Designing a minibinder against human C11orf68

The surface our binder covers on C11orf68, a human UPF0696 protein, is mostly one face of a helix near the start of the chain. Alanines and methionines line its middle, with a phenylalanine at one end and two aspartates at the other. An 85-residue minibinder lays its second and third helices across this face.

Here is the target: EDGFTAEHLAAEAMAADMDPWLVFDARTTPATELDAWLAKYPPSQVTRYGDPGSPNSEPVGWIAVYGQGYSPNSGDVQGLQAAWEALQTSGRPITPGTLRQLAITHHVLSGKWLMHLAPGFKLDHAWAGIARAVVEGQLQVAKVSPRAKEGGRQVICVYTDDFTDRLGVLEADSAIRAAGIKCLLTYKPDVYTYLGIYRANRWHLCPTLYESRFQLGGSARGSRVLDRANNVELT

And here is the starting binder: SPEEIREEIEELLEKAEELLEEAEKLFKEGVDPRKAKELLMEVFKLLWEALRLAEKLGNRELLERAYELIRRAWELLLKLRRLLK

In silico complex, binder last:
Amino acid sequence: EDGFTAEHLAAEAMAADMDPWLVFDARTTPATELDAWLAKYPPSQVTRYGDPGSPNSEPVGWIAVYGQGYSPNSGDVQGLQAAWEALQTSGRPITPGTLRQLAITHHVLSGKWLMHLAPGFKLDHAWAGIARAVVEGQLQVAKVSPRAKEGGRQVICVYTDDFTDRLGVLEADSAIRAAGIKCLLTYKPDVYTYLGIYRANRWHLCPTLYESRFQLGGSARGSRVLDRANNVELT
Amino acid sequence: SPEEIREEIEELLEKAEELLEEAEKLFKEGVDPRKAKELLMEVFKLLWEALRLAEKLGNRELLERAYELIRRAWELLLKLRRLLK
Repeated sequence: EDGFTAEHLAAEAMAADMDPWLVFDARTTPATELDAWLAKYPPSQVTRYGDPGSPNSEPVGWIAVYGQGYSPNSGDVQGLQAAWEALQTSGRPITPGTLRQLAITHHVLSGKWLMHLAPGFKLDHAWAGIARAVVEGQLQVAKVSPRAKEGGRQVICVYTDDFTDRLGVLEADSAIRAAGIKCLLTYKPDVYTYLGIYRANRWHLCPTLYESRFQLGGSARGSRVLDRANNVELT
Repeated sequence: SPEEIREEIEELLEKAEELLEEAEKLFKEGVDPRKAKELLMEVFKLLWEALRLAEKLGNRELLERAYELIRRAWELLLKLRRLLK
């Protein structure tokens, strides 16, 4: 699905942000409680709108785990959005460098590794591995979408603090692989998400900065990582 | 038929605009932002279908109407996110 699908996904993701989240917060909850929480709220069974028979009776936008080192860092999102609107009417060119500079200027530097999995055991197992990595301190924060009424793939997002910090992004990829994740990962800065810029957009921007592919018997990282902007392998 | 498809697109766009205006009103009045969000999600569903059909038909006028409504809907969605998050 092309530009229409991307805009729909952006709208759904934004709507989910506005609904209640189910959160395991390691800053206030003992790590020993994690396994019980995971068993109570597997992402394949938590429903977006509280379906009968699910563990939740209310809408859930996201299921999330915050690590002990998690510090909220949303930056100046309102200023970012205002500057973006002004830029679009200015007649100046819009390039990947433009988006990077907007993100730096407004301190909207977070980004995320994404993986898409079908509902079921593989999704729940992958999420549990990621959640444990967050609580153990190898990752800082992650979220997973709940089960949609019509089914379909769900997404796990693993956040990093600064998309411009390449080493930090690569360390998160390694931690994800150490948790046993073998699927394709793509990395997207949050600046693109907040501005509603998805794969099919009228500026031909590429919101995916990096791709990570699992590599059997490969590097110490367990993956090959491609820089999509420069078409250069980093590993 | 092409004419039946055009009429369907026009109905979708008209309904979407009605719902969008209601959502914009609810937001401006500050009365029920959760309802405004619900209306807006329905707006996007209608606009996606209208866009899909308009592209299949190749009708530029209907595509432009849909894109303008999408722009308005996205603007409101961002405003609701700031309010509700």

Every structure and outcome we will discuss is a prediction, with no binding measurement behind it. In each trial, a script makes changes to the best binder so far, which we call the incumbent, and we compare the two.

1. We begin with F44M + R82E, and predicted binding is about the same. Methionine at binder position 44 rests on the target's Ala11, just as phenylalanine does. Binder Arg82 lies against target Gln78 and hydrogen-bonds to Gln81, whereas glutamate finds no lasting partner, so those contacts may be dispensable. The starting design remains the incumbent.

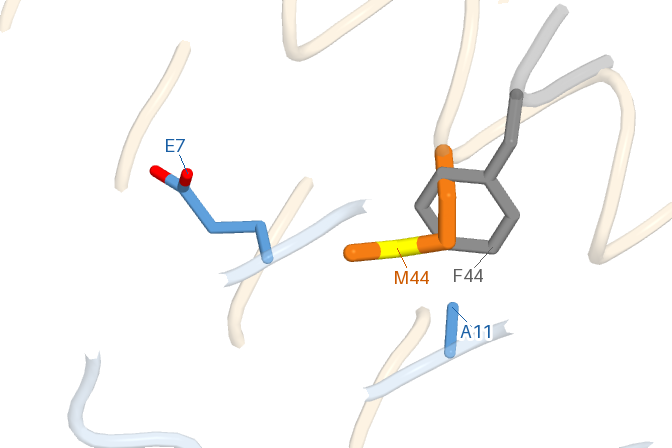
F44M beside target Glu7 and Ala11, with the old side chain in gray, the new one in orange and target residues in blue. These views use one predicted model apiece and draw its polar contacts as dashes; a bond that most other predictions lack is treated as absent in the text.

2. K45L + R82E is computed to be neutral. Binder Lys45 makes no persistent contact, while leucine reaches the target's His8, and binder Trp48 picks up target Ala11. Position 82 again lets go of both glutamines. The added packing brings no net gain, and we keep neither change.

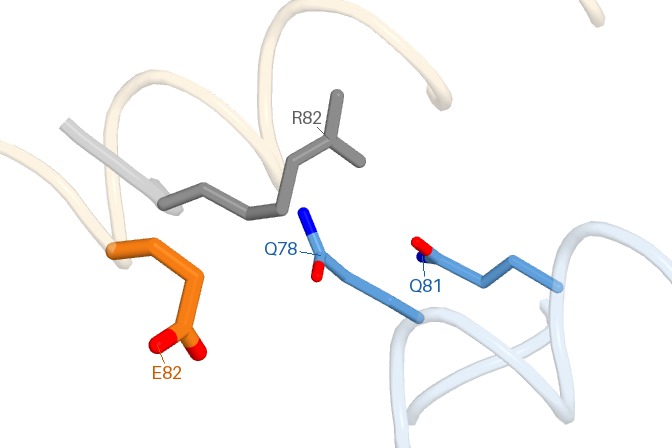
R82E with target Gln78 and Gln81.

3. R34N + W74L gives a poorer predicted binder. In the incumbent, Arg34 forms a salt bridge with target Asp19 and a hydrogen bond to the backbone of Met18. Binder Trp74 spreads over the target's Ala10, Ala11, Met14, Leu195 and Gly196. Asparagine lacks arginine's charge and reach, and leucine offers much less surface than an indole ring. Either loss could matter, but the variant cannot be placed reliably on the target, so we have no new contacts to read. The incumbent stays.

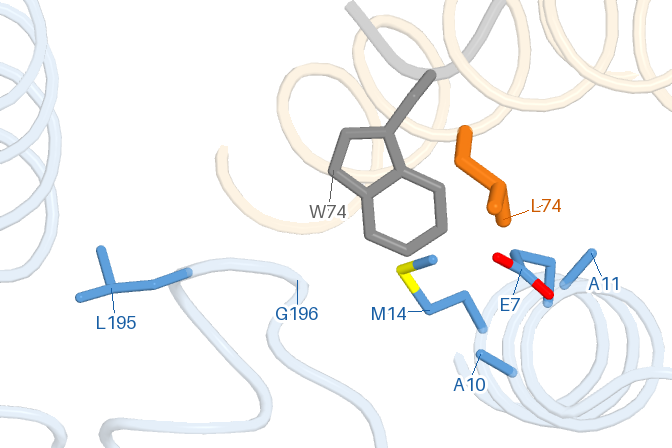
W74L among target Glu7, Ala10, Ala11, Met14, Leu195 and Gly196.

4. With L51M + R82E, we expect neither a stronger nor a weaker binder. Methionine takes over leucine's contact with target Phe4, as one flexible hydrophobic side chain often can for another. Binder Leu78 gains target Val77, and the new Glu82 stays unengaged. Nothing is carried forward.

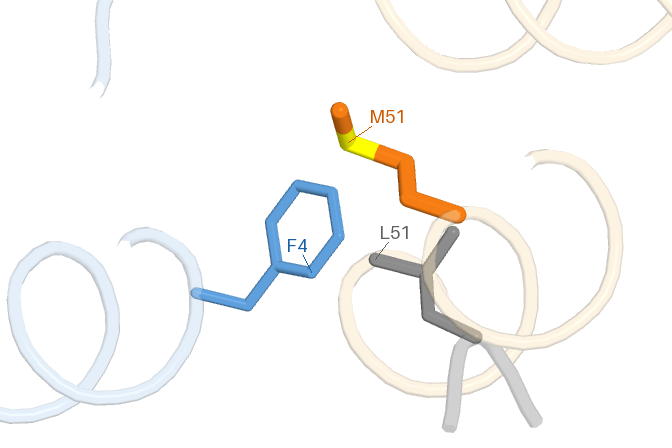
L51M next to target Phe4.

5. E75R + R82E is computed to be slightly favorable. Binder Glu75 has no regular partner, but arginine there forms a salt bridge with target Glu85, while position 82 gives up its glutamine contacts. Elsewhere, binder Trp48 gains target Thr5, binder Glu55 leaves target Phe4, and binder Arg71 approaches the like-charged target Arg202. The salt bridge is a tempting explanation, though neither change is tested alone. Both enter the new incumbent.

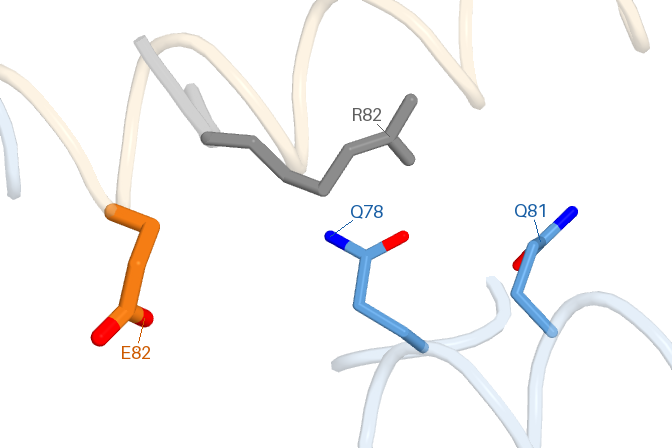
R82E alongside target Gln78 and Gln81.

6. The variant R71N + W74I + L78S + L80W is expected to be a weaker binder. Isoleucine at binder position 74 touches the target's Glu7 and Met14, losing tryptophan's broad coverage and its hydrogen bond to the backbone of target Tyr194. Binder Ser78 hydrogen-bonds to target Gln81, the new Trp80 leans on target Met18, and binder Asn71 only grazes the surface. The whole binder shifts, and its Arg34 loses hold of target Met18 and Asp19. Shrinking two hydrophobic side chains plausibly unseats the helix, but we cannot divide the blame. All four changes are dropped.

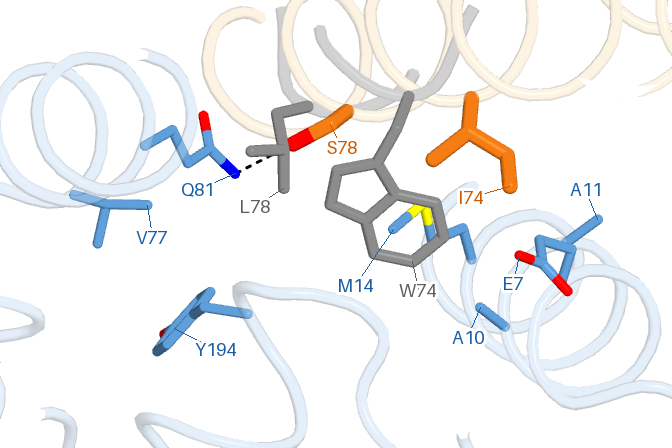
W74I + L78S with target residues including Glu7, Met14, Gln81 and Tyr194.

7. E38L + R75E leaves predicted binding essentially unchanged. Binder position 38 stays clear of the target with either side chain. Restoring Glu75 removes its bridge to target Glu85, but binder Arg71 moves away from target Arg202 and pairs with Glu85 instead. One arginine may be covering for the other. We keep the incumbent.

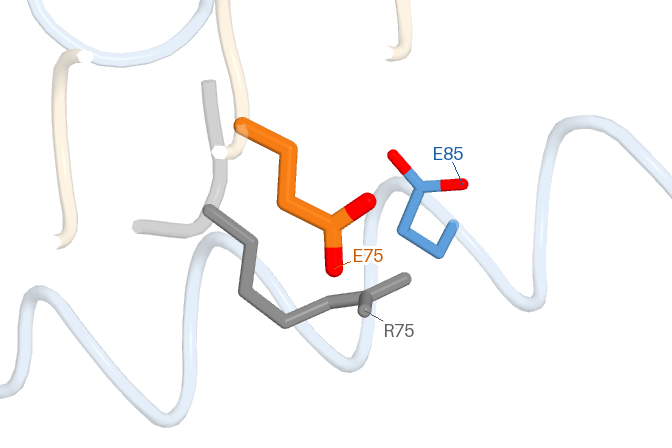
R75E near target Glu85.

8. Next comes R60E + R75E, which is computed to be about level with the incumbent. Binder position 60 has no settled contact before or after. The binder's Glu75 lies against target Gln81, close to the like charge of Glu85, while its Trp48 trades target Phe4 and Thr5 for Glu7. This time no replacement salt bridge appears, which suggests that the one from position 75 is not essential. Neither change is kept.

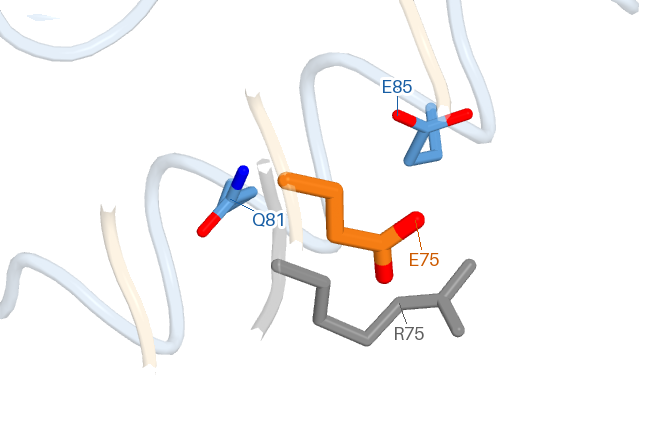
R75E with target Gln81 and Glu85.

9. K37R + E64S + Y67W + R75Q yields a slightly better predicted binder. Arginine at binder position 37 preserves lysine's contacts, including the hydrogen bond to the backbone of target Ala15 and the bridge to Asp19. Binder Ser64 gives up a bridge to target Arg202, while the larger ring of binder Trp67 covers target Ala200 as well as Arg202. Binder Gln75 exchanges its salt bridge for packing against target Gln81 and Glu85, with a backbone hydrogen bond to Gln81. The binder's Trp74 also reaches target Tyr198. Wider packing may outweigh the lost charge pairs, and all four changes go forward together.

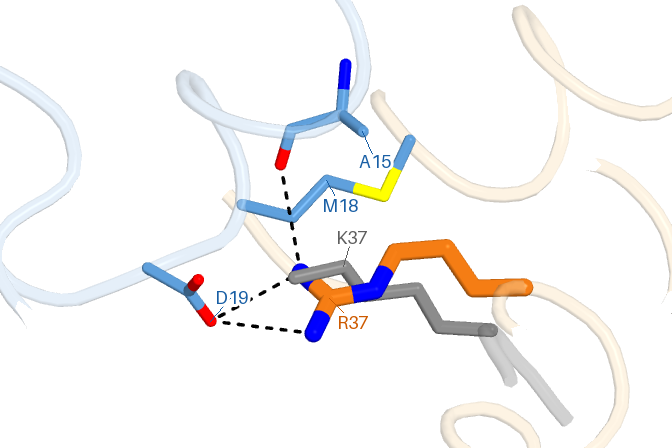
K37R beside target Ala15, Met18 and Asp19.

10. S64E + L80F is computed to be strongly unfavorable. Binder Glu64, like the serine it replaces, finds no steady partner here. Binder Leu80 sits against target Met18, but phenylalanine merely brushes it. Other packing goes too: the binder's Leu77, Trp74 and Glu55 lose the target's Met18, Leu195 and Phe4, respectively. A rigid ring may fit badly at position 80, where tryptophan also accompanies a poorer prediction, though neither is tested alone. The incumbent stands.

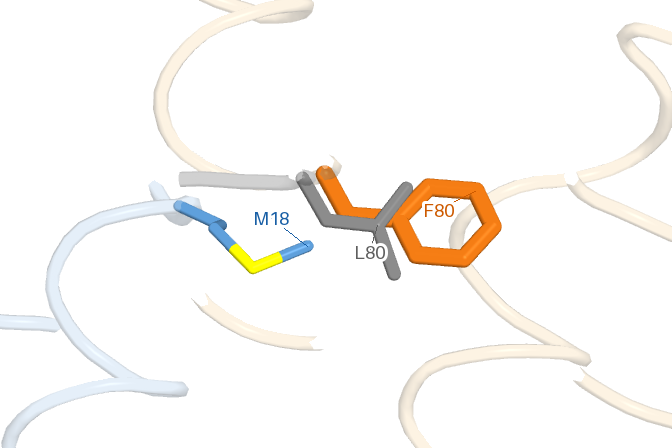
L80F next to target Met18.

11. With P33Y + S64E, the design is expected to be a stronger binder. Neither proline nor tyrosine at binder position 33 holds on to the target, so contacts cannot explain any effect there. Binder Glu64 now does form a salt bridge with target Arg202, which uncharged serine cannot. That pairing may help, although the previous trial shows that it does not always form. This variant becomes the incumbent.

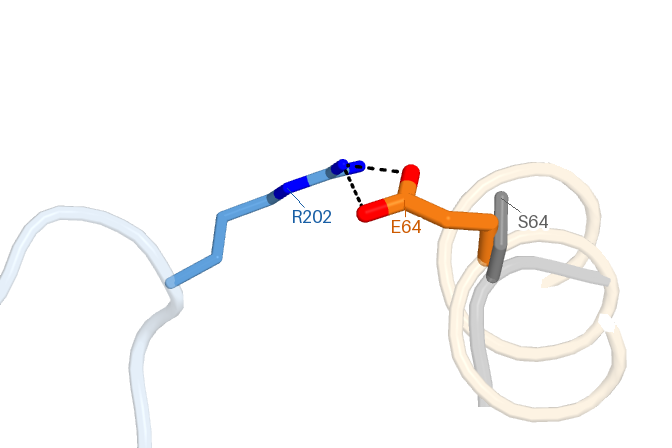
S64E with target Arg202.

12. K79R + R81K produces a far poorer predicted binder. Binder position 79 only skims target Gln81 either way. The binder's Arg81 lies across target Met14, Asp17, Met18 and Tyr194, and lysine keeps the salt bridge to Asp17 but loses Tyr194. The binder's Leu80 and Glu82 also part from target Met18 and Val77, and its Gln75 loses the backbone hydrogen bond. Since charge is conserved, we might infer that arginine's length and flat guanidinium group matter at position 81, without excluding an effect at 79. We discard both changes.

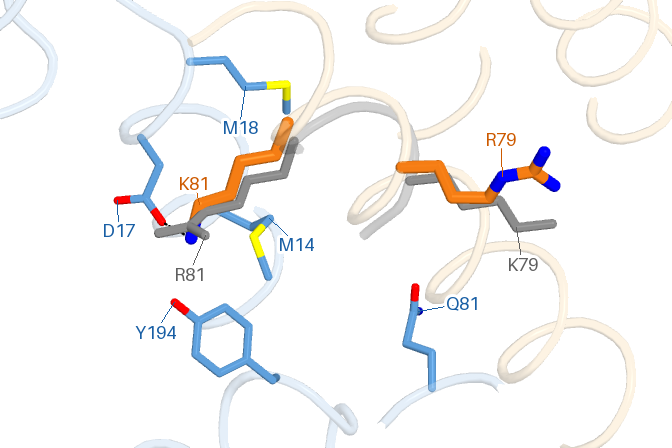
K79R + R81K among target Met14, Asp17, Met18, Gln81 and Tyr194.

13. For Y33P + L51F, we expect a much weaker binder. Binder position 33 still makes no lasting contact. Binder Leu51 rests on target Phe4, whereas phenylalanine fails to engage it, and binder Trp48 loses Phe4 as well. Since methionine is tolerated at position 51, a stiff aromatic ring may be the difficulty, although the return to proline could contribute. The incumbent is retained.

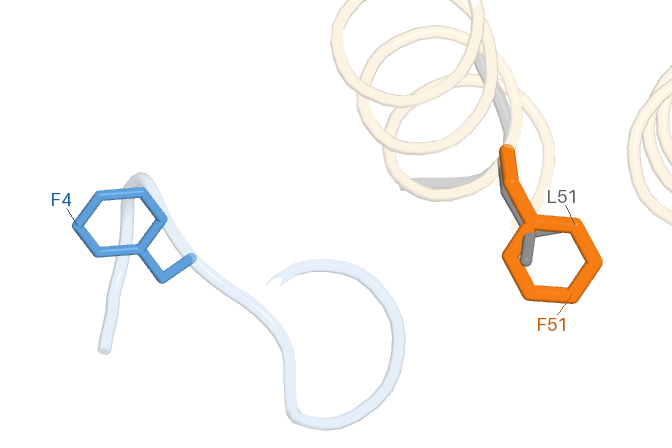
L51F near target Phe4.

14. E64D + Q75M makes little difference to predicted binding. Aspartate, one carbon shorter than glutamate, loses the bridge from binder position 64 to target Arg202. Binder Met75 keeps the backbone hydrogen bond to target Gln81 and lies against both Gln81 and Glu85, while binder Arg81 adds a hydrogen bond to target Tyr194. The gains and losses may cancel, or each may be small. Neither change is adopted.

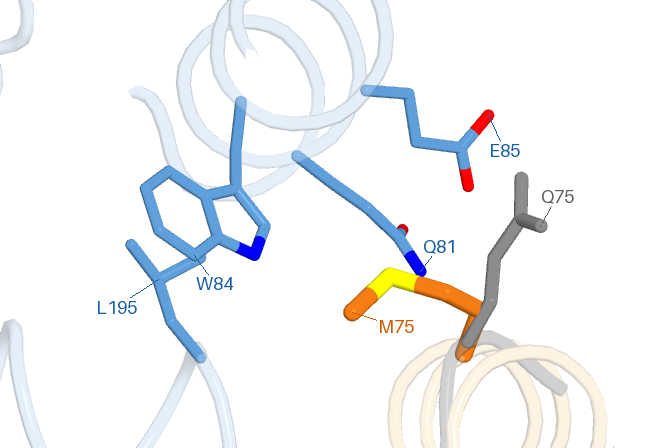
Q75M with target Gln81, Trp84, Glu85 and Leu195.

The best design overall is therefore the one from trial 11: SPEEIREEIEELLEKAEELLEEAEKLFKEGVDYRKARELLMEVFKLLWEALRLAEKLGNRELLERAWELIRRAWQLLLKLRELLK

It carries P33Y + K37R + Y67W + E75Q + R82E relative to the start. It is a far better predicted binder than the starting design, although confidence in its modelled interface is only moderate.

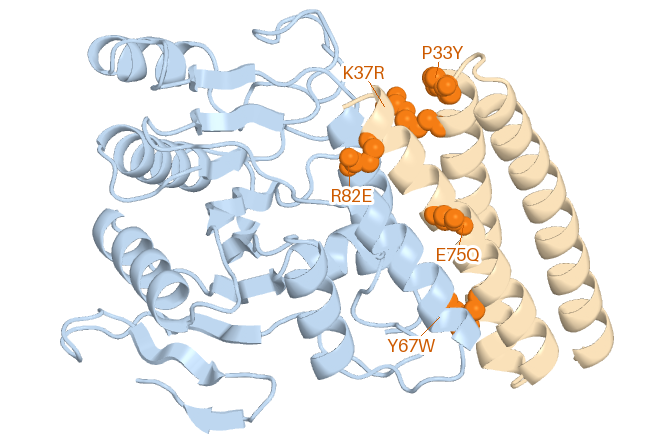
The final complex, with the target in pale blue, the binder in pale orange and the side chains that differ from the start as orange spheres.

So what does this target want from a binder? The predictions favor hydrophobic cover for its alanine and methionine face. The binder's Met41 and Phe44 lie over target Ala11, and its leucines at 77, 78, 80 and 84 surround target Met14 and Met18. A broad tryptophan at binder position 74 spans from that helix to the target's Tyr194 to Tyr198 stretch, while binder Trp48 and Leu51 cover target Phe4. Methionine appears acceptable at 44 and 51.

Around this core, the models favor positive side chains at binder positions 34 and 37 for target Asp19, and arginine at 81 for target Asp17 and Tyr194. The rim looks more forgiving. The binder's Glu64 and Trp67 meet target Arg202, and its Arg71 and Gln75 meet target Glu85, but positions 64 and 75 accept several side chains.

The predictions argue against aromatic rings at binder positions 51 and 80, a smaller residue at 74, and lysine at 81, and they give reason for caution with short polar residues at 34 and 78. Each of those warnings is an inference from changes made in combination.